# Tuning a minibinder against agmatinase, swap by swap

The target, agmatinase from Pseudomonadota: MKKFYDRKSPVTGEEHRTMLEPRYGGMPTFMRTPLADTLENLDIALAGVPYDGGVTNRPGARHGPREMRSQSSFIREFHHVTRINPFELANIADVGDVRFSRPFNHEAVNQDIENFFRKIHEAGVLPISAGGDHSVTYPIFKGIVTDQPIGMVHIDAHTDTWGEIWGSKFHHGAPFRLAVEDGLLDPKRTIQIGIRGGQNFLDGIDFSLSNGMRVVFIEEFAEMGVKNIIEGKQEE

The starting 75-residue minibinder: MSLLPAFDPDPDDKNFVIDVPVPFPGPDGPPGFSITIFLVLPDASTPDIRRRRRLALILADMLVEALEEAARRAR

A model of the two together, with the target as the first chain:
Amino acid sequence: MKKFYDRKSPVTGEEHRTMLEPRYGGMPTFMRTPLADTLENLDIALAGVPYDGGVTNRPGARHGPREMRSQSSFIREFHHVTRINPFELANIADVGDVRFSRPFNHEAVNQDIENFFRKIHEAGVLPISAGGDHSVTYPIFKGIVTDQPIGMVHIDAHTDTWGEIWGSKFHHGAPFRLAVEDGLLDPKRTIQIGIRGGQNFLDGIDFSLSNGMRVVFIEEFAEMGVKNIIEGKQEE
Amino acid sequence: MSLLPAFDPDPDDKNFVIDVPVPFPGPDGPPGFSITIFLVLPDASTPDIRRRRRLALILADMLVEALEEAARRAR
Repeated sequence: MKKFYDRKSPVTGEEHRTMLEPRYGGMPTFMRTPLADTLENLDIALAGVPYDGGVTNRPGARHGPREMRSQSSFIREFHHVTRINPFELANIADVGDVRFSRPFNHEAVNQDIENFFRKIHEAGVLPISAGGDHSVTYPIFKGIVTDQPIGMVHIDAHTDTWGEIWGSKFHHGAPFRLAVEDGLLDPKRTIQIGIRGGQNFLDGIDFSLSNGMRVVFIEEFAEMGVKNIIEGKQEE
Repeated sequence: MSLLPAFDPDPDDKNFVIDVPVPFPGPDGPPGFSITIFLVLPDASTPDIRRRRRLALILADMLVEALEEAARRAR
């Protein structure tokens, strides 16, 4: 077998994924893309971060990359809104999961994530990552943001800008606070959409608002629609 | 709803990230996990930067849809 799957090779461009192998067979990769062993000539990397040590209550997000690989095997090649087939226009591959040198040590896990994504960034490749709980986004920021803080579109029920809990800042409710505090995320170019529900502590929402993040509660989103929210953010 | 393609990134100046939660399918499944798209490249001289960013957004939207569809089927 010259490639692990029948999808177009990032190197050769040969394609026969859908004509020769049913979606329910074969070894799963993200979107049935090739499993790459090099970042050379790659435009977009699909990567997994199977870690959920940042959750405060219910575990299981560590299984996200496996679930994504399984469910994305059933996608259609054409995006239904844009009618574009991205697999014909870019070299896209599954680059595997972050490997954890010390999986019971959260600081080591963060360093492994940071190093993994730094390599992708330095190769000039755009990463799409499947977590993990949200705590994994903080070390990814550290791996790819070097000079200037970046903006964010965050869709979630929670702002994830809470402070330290139980003596640790590395929980799933804190990654975007950490990113702002470290100069990696520009809160004034950040919108958080769909915020709802009760809060155990108000310090997360207060942090977002006091730093200039736009917080759009789910009630406001339902009334405004996607275009109105995006246009409002750009005007600010 | 196809939220992600509505973002038309500025290829010259503005790096940004999109973070989206997705559910696990199945009853009594774990809490969701994140899909994160980092539209960040080392410099503006990277060939086809705007095209790559748009395609990454399209891919991410396709991934989110796959998981949301699976979750709807599993109830």

At the site, the binder's first strand paired with the target's Gly151 to Ile155, and its second with Pro127 to Gly131. Its helix lay across a hydrophobic target patch around Met31, Pro86 and Phe87, while the loop between its strands reached the target helix bearing Glu67.

Binding was never measured; every structure and effect described here was computed.

## Candidate 1: p.Phe7Tyr + p.Pro25Ala

With p.Phe7Tyr + p.Pro25Ala, the binder's engagement with the target was predicted to be preserved. In the binder's loops, Phe7 had touched the target's Val153 and Ile230, and Pro25 its Glu67 and Gln71. Neither replacement held a steady contact, suggesting that these interactions were dispensable. The parent sequence, meaning the best design so far, stayed unchanged.

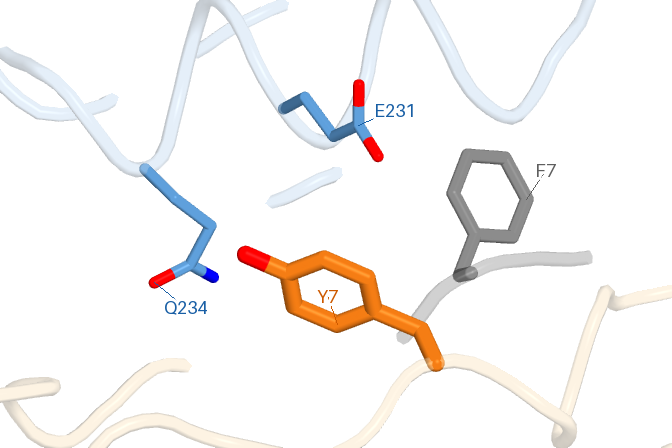
The p.Phe7Tyr swap, with the old side chain in gray overlaid on the new pose, the new one in orange, and target Glu231 and Gln234 in blue. Throughout, dashed lines are the polar contacts of just the one model drawn; only those that persist from model to model count as bonds in the text.

## Candidate 2: p.Arg52Tyr + p.Leu59Gln

The helix swaps p.Arg52Tyr + p.Leu59Gln were expected to weaken binding. Tyr52 still touched the target's Asp43 but lost arginine's salt bridge to it and hydrogen bond to the target's Gly124 backbone. Gln59 put a polar amide in the hydrophobic patch and lost the target's Ile44 and Ile128. Burying that amide was plausibly costly, though neither swap was tested alone.

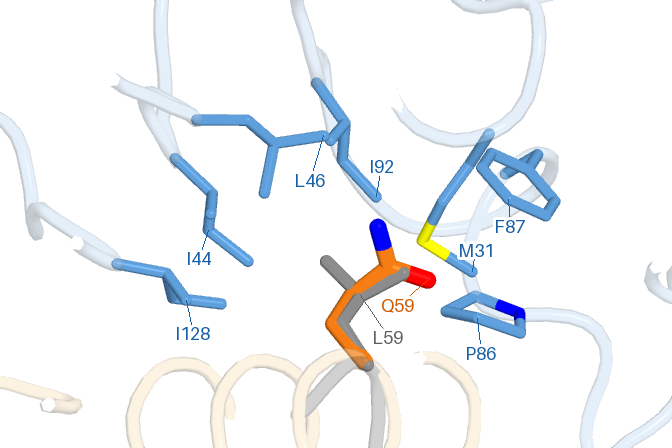
The p.Leu59Gln swap among target Met31, Ile44, Phe87, Ile92 and Ile128.

## Candidate 3: p.Phe7Lys + p.Phe38Trp + p.Leu59Gln

The predicted affinity conferred by p.Phe7Lys + p.Phe38Trp + p.Leu59Gln trailed far behind that of the parent sequence. Lys7 found no lasting partner, and Gln59 again sat among hydrophobic residues. On the second strand, the bulkier Trp38 kept the target's Ile140, Phe141 and Ile144 but lost the backbone hydrogen bond to its Pro127. Disturbing strand and helix together may explain the large drop.

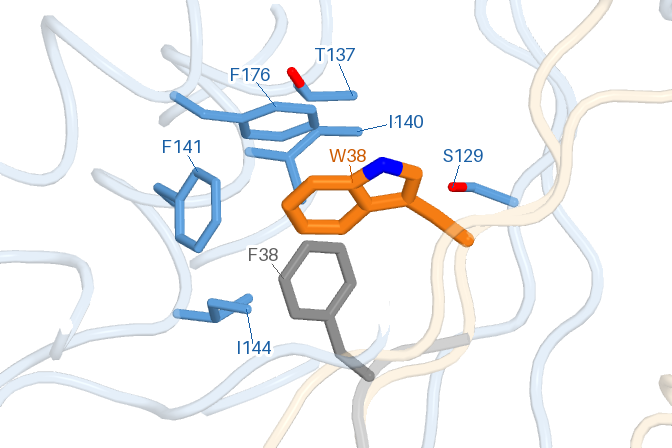
The p.Phe38Trp swap overlaid beside target Thr137, Ile140, Phe141 and Ile144.

## Candidate 4: p.Pro30Phe + p.Arg52Val

Per the model, p.Pro30Phe + p.Arg52Val appeared to be neutral. In the loop, Phe30 lost proline's contact with the target's Gly60. Val52 gave up the salt bridge but nestled against the target's Asp43, Ile44 and Leu126, so hydrophobic packing may have compensated.

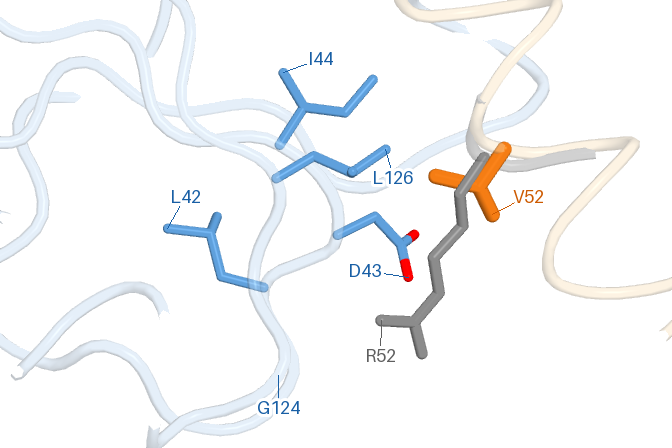
The p.Arg52Val swap with target Asp43, Ile44 and Leu126.

## Candidate 5: p.Phe7Met + p.Ile37Glu + p.Met62Val

Once the binder took on p.Phe7Met + p.Ile37Glu + p.Met62Val, its modelled engagement was impaired. Met7 made no stable contact, and Glu37, on the second strand, set a charge against the target's nonpolar Ile128. In the helix, the shorter Val62 kept the target's His79 and gained Ile75 but no longer reached Met31, Glu77 or Pro86. Either the charge or the lost reach could have been responsible.

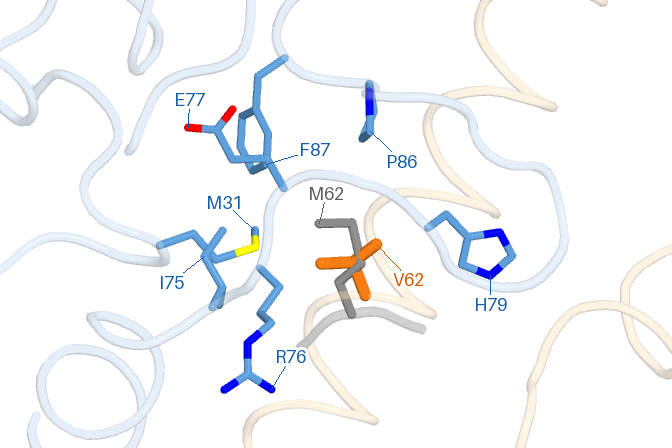
The p.Met62Val swap with target Met31, Ile75, Glu77, His79 and Pro86.

## Candidate 6: p.Asp19Lys + p.Ile37Trp + p.Met62Thr

Together, p.Asp19Lys + p.Ile37Trp + p.Met62Thr were expected to weaken binding. On the first strand, Lys19 replaced an acid near the target's Asp156 and formed salt bridges to its Asp156 and Asp160. Trp37 spread from the target's Ile128 onto Met68, Ser129 and Ala130. Thr62, however, traded all of methionine's contacts for the target's Ile75, a loss that perhaps outweighed those gains.

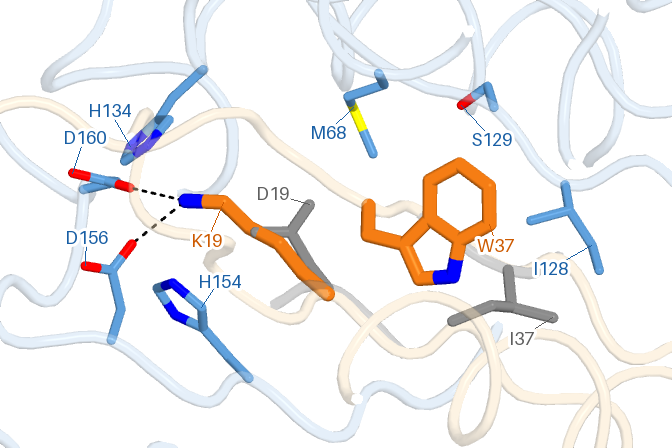
The p.Asp19Lys + p.Ile37Trp swaps with target Met68, Ile128, Asp156 and Asp160.

## Candidate 7: p.Ile35Asp + p.Phe38Ile

The computed affinity with p.Ile35Asp + p.Phe38Ile roughly equalled that of the parent sequence. Asp35 kept the target's Met68 and added Ala61 and Gly131. Ile38 left phenylalanine's hydrophobic partners for the target's Thr137, and its backbone hydrogen bond moved from Pro127 to Ser129. The second strand seemed to slide along the target, which may have cushioned the swaps.

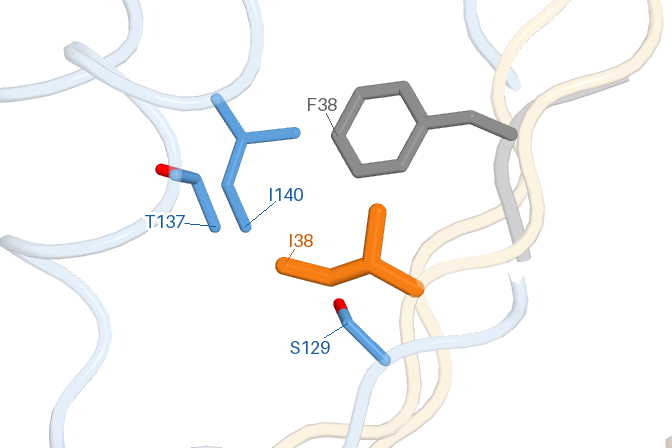
The p.Phe38Ile swap overlaid beside target Ser129, Thr137 and Ile140.

## Candidate 8: p.Pro21Glu + p.Ser34Arg + p.Leu67Val

In the prediction, p.Pro21Glu + p.Ser34Arg + p.Leu67Val appeared to make little difference. On the second strand, Arg34 kept serine's backbone bond to the target's Gly131 and added a salt bridge to Asp156. On the first, Glu21 brought a negative charge near that same aspartate, so attraction and repulsion may have cancelled. In the helix, Val67 kept the target's Met68 but lost Gln71.

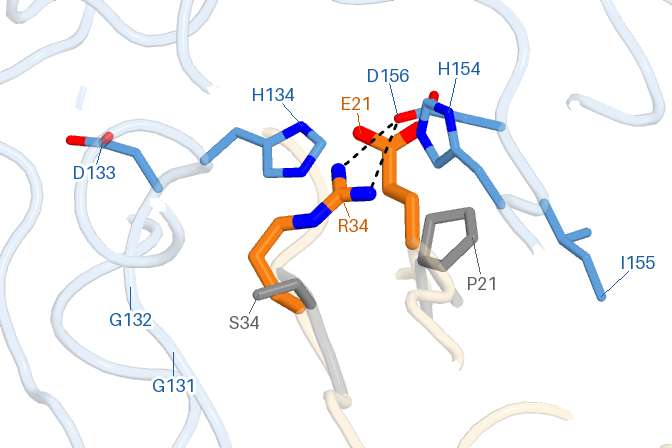
The p.Pro21Glu + p.Ser34Arg swaps with target Gly131, His134, Ile155 and Asp156.

## Candidate 9: p.Arg52Glu + p.Leu67Val

With p.Arg52Glu + p.Leu67Val, engagement with the target was predicted to suffer. Glu52 turned the salt bridge with the target's Asp43 into a meeting of like charges. Val67 retained leucine's partners and had been tolerated in candidate 8, making the charge reversal the likelier cause.

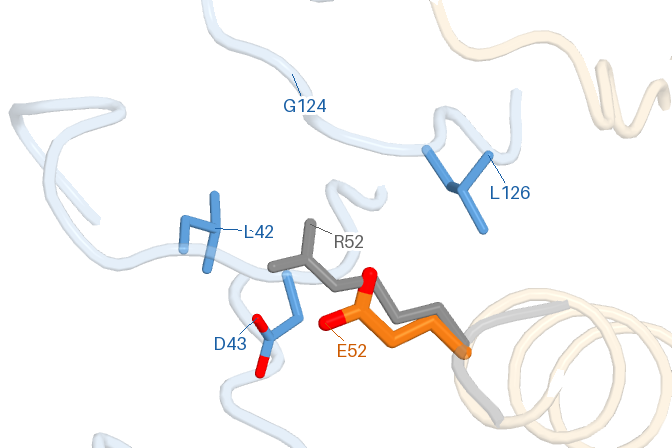
The p.Arg52Glu swap with target Asp43, Gly124 and Leu126.

## Candidate 10: p.Phe16Met + p.Thr36Pro

The strand swaps p.Phe16Met + p.Thr36Pro were expected to improve binding. Flexible Met16 kept the target's Gly151 and added Val153. Where Thr36 had paired with the target's Ser129, Pro36 bonded to the Gly131 backbone and rested against Asp133 and His134. Proline cannot donate a backbone hydrogen bond but can accept one, and its ring may suit this spot where the target's strand gives way to a loop. Either swap could have driven the gain, and both entered the parent sequence.

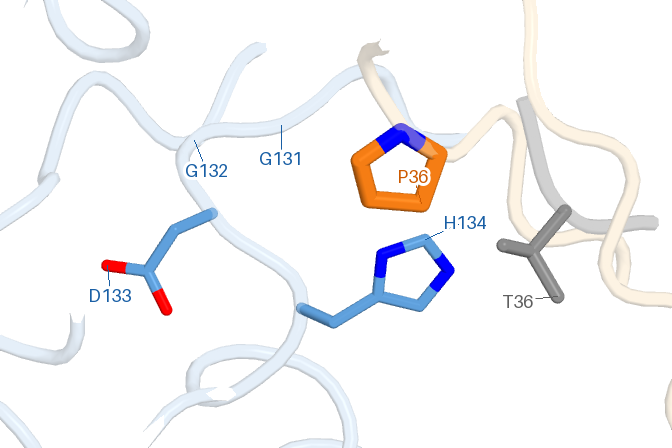
The p.Thr36Pro swap overlaid beside target Gly131, Gly132, Asp133 and His134.

## Candidate 11: p.Lys14Gln + p.Asn15Met + p.Asp61Asn

The modelled affinity conferred by p.Lys14Gln + p.Asn15Met + p.Asp61Asn trailed that of the updated parent sequence. Binder loop residues 14 and 15 both left the target's Arg189. Gln14 moved to the target's Gly151, while Met15 bonded to Gly151 and Val153 and took over Phe141 from the binder's Val17, suggesting an unfavorable slip in strand pairing. In the helix, Asn61 kept the hydrogen bond to the target's His79.

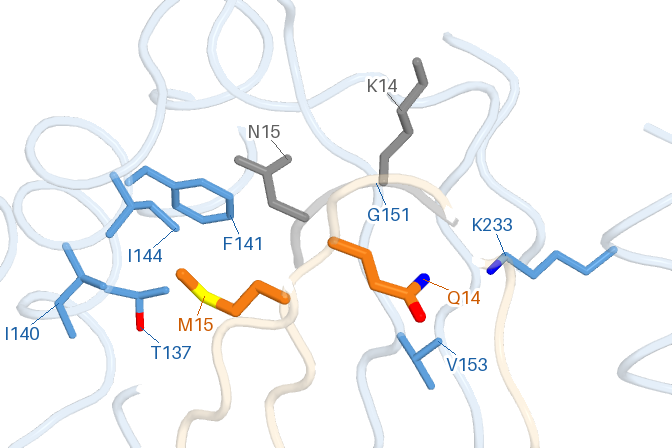
The p.Lys14Gln + p.Asn15Met swaps overlaid beside target Ile140, Phe141, Gly151 and Val153.

## Candidate 12: p.Val20Lys + p.Phe33Ile + p.Ile35Ser

Per the model, p.Val20Lys + p.Phe33Ile + p.Ile35Ser appeared to boost binding. The longer Lys20 lay against the target's Ile155, which valine had only grazed. In the loop, Ile33 kept the target's Ala61 and added Arg58 and Gly60. Ser35 traded packing on the target's Ala61 and Met68 for hydrogen bonds to the backbone of Gly131 and Gly132, a plausible fit for a small hydroxyl. All three joined the parent sequence, their separate contributions unresolved.

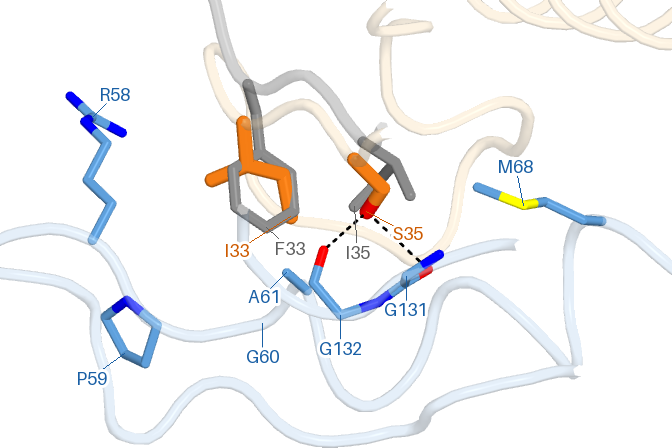
The p.Phe33Ile + p.Ile35Ser swaps with target Arg58, Gly60, Ala61, Gly131 and Gly132.

## Candidate 13: p.Pro36Ser + p.Ala70Gly

When the new parent sequence took on p.Pro36Ser + p.Ala70Gly, its predicted engagement was impaired. Ser36 still bonded to the target backbone but lost proline's packing against Gly131, Asp133 and Thr137. Gly70 scarcely reached alanine's partner, the target's Gln71. This fitted a role for the proline ring, although glycine may also have loosened the binder's helix.

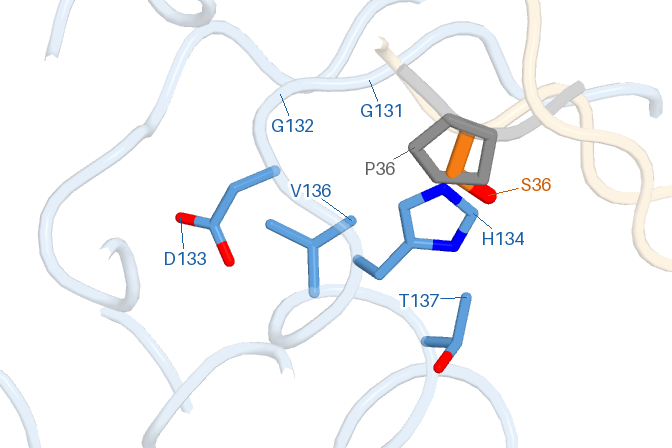
The p.Pro36Ser swap with target Gly131, Asp133, His134 and Thr137.

## Candidate 14: p.Gly26Ile + p.Pro27Glu

The loop swaps p.Gly26Ile + p.Pro27Glu were expected to leave binding about as it was. Both original residues had only brushed the target's Glu67 and Gln71. Ile26 found the target's Gly60 and His63, while Glu27 settled on nothing. The binder's Pro25 lost the target's Glu67 and Met68, so the loop may simply have exchanged contacts.

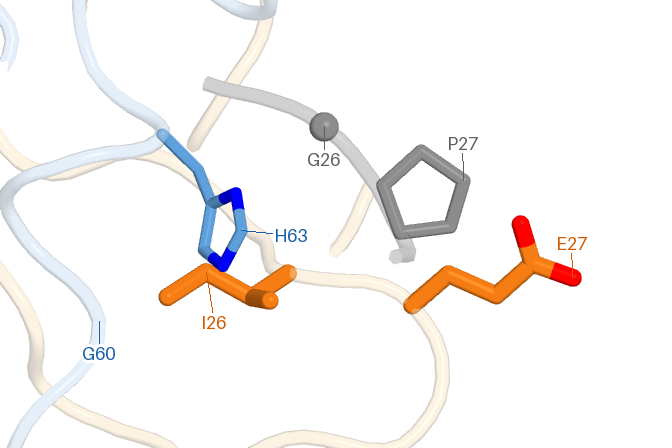
The p.Gly26Ile + p.Pro27Glu swaps overlaid beside target Gly60 and His63.

## Candidate 15: p.Pro5Glu + p.Lys14Glu + p.Ala66Val

The computed affinity with p.Pro5Glu + p.Lys14Glu + p.Ala66Val about matched that of the parent sequence. Binder position 5 remained peripheral, Glu14 added a salt bridge to the target's Arg189, and Val66 in the helix met the target's Ser72, Phe74 and Ile75, where alanine had made little contact. The contacts did not explain why no gain followed.

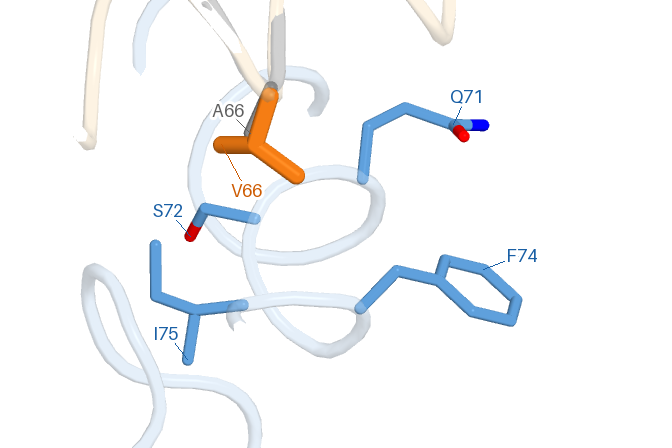
The p.Ala66Val swap with target Ser72, Phe74 and Ile75.

## What this target wants from a binder

The best design was candidate 12: MSLLPAFDPDPDDKNMVIDKPVPFPGPDGPPGISSPIFLVLPDASTPDIRRRRRLALILADMLVEALEEAARRAR

It carried p.Phe16Met + p.Val20Lys + p.Phe33Ile + p.Ile35Ser + p.Thr36Pro and was predicted to bind far better than the start, with a confidently modelled interface.

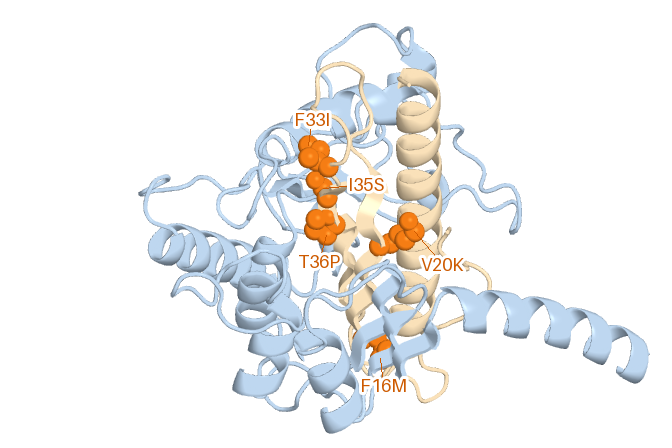
The final complex, with the target in pale blue, the binder in pale orange and the changed side chains as orange spheres.

The predictions favored backbone pairing along both binder strands, through Val17, Asp19, Pro36, Phe38 and Val40. Beside the target's Gly131 loop, they favored a small hydroxyl at binder position 35 and proline at 36. Those arrived together with Met16, Lys20 and Ile33, each of which extended its packing, so the credit remained shared.

On the binder's helix, the predictions favored hydrophobic leucine at 59 and long, nonpolar methionine at 62, while 52 accepted arginine or valine. They argued against glutamine at 59, short side chains at 62, an acid at 52 facing the target's Asp43, and swaps that shift the first strand's pairing, though each was seen only alongside other changes. Extra salt bridges were no guarantee of better predicted binding.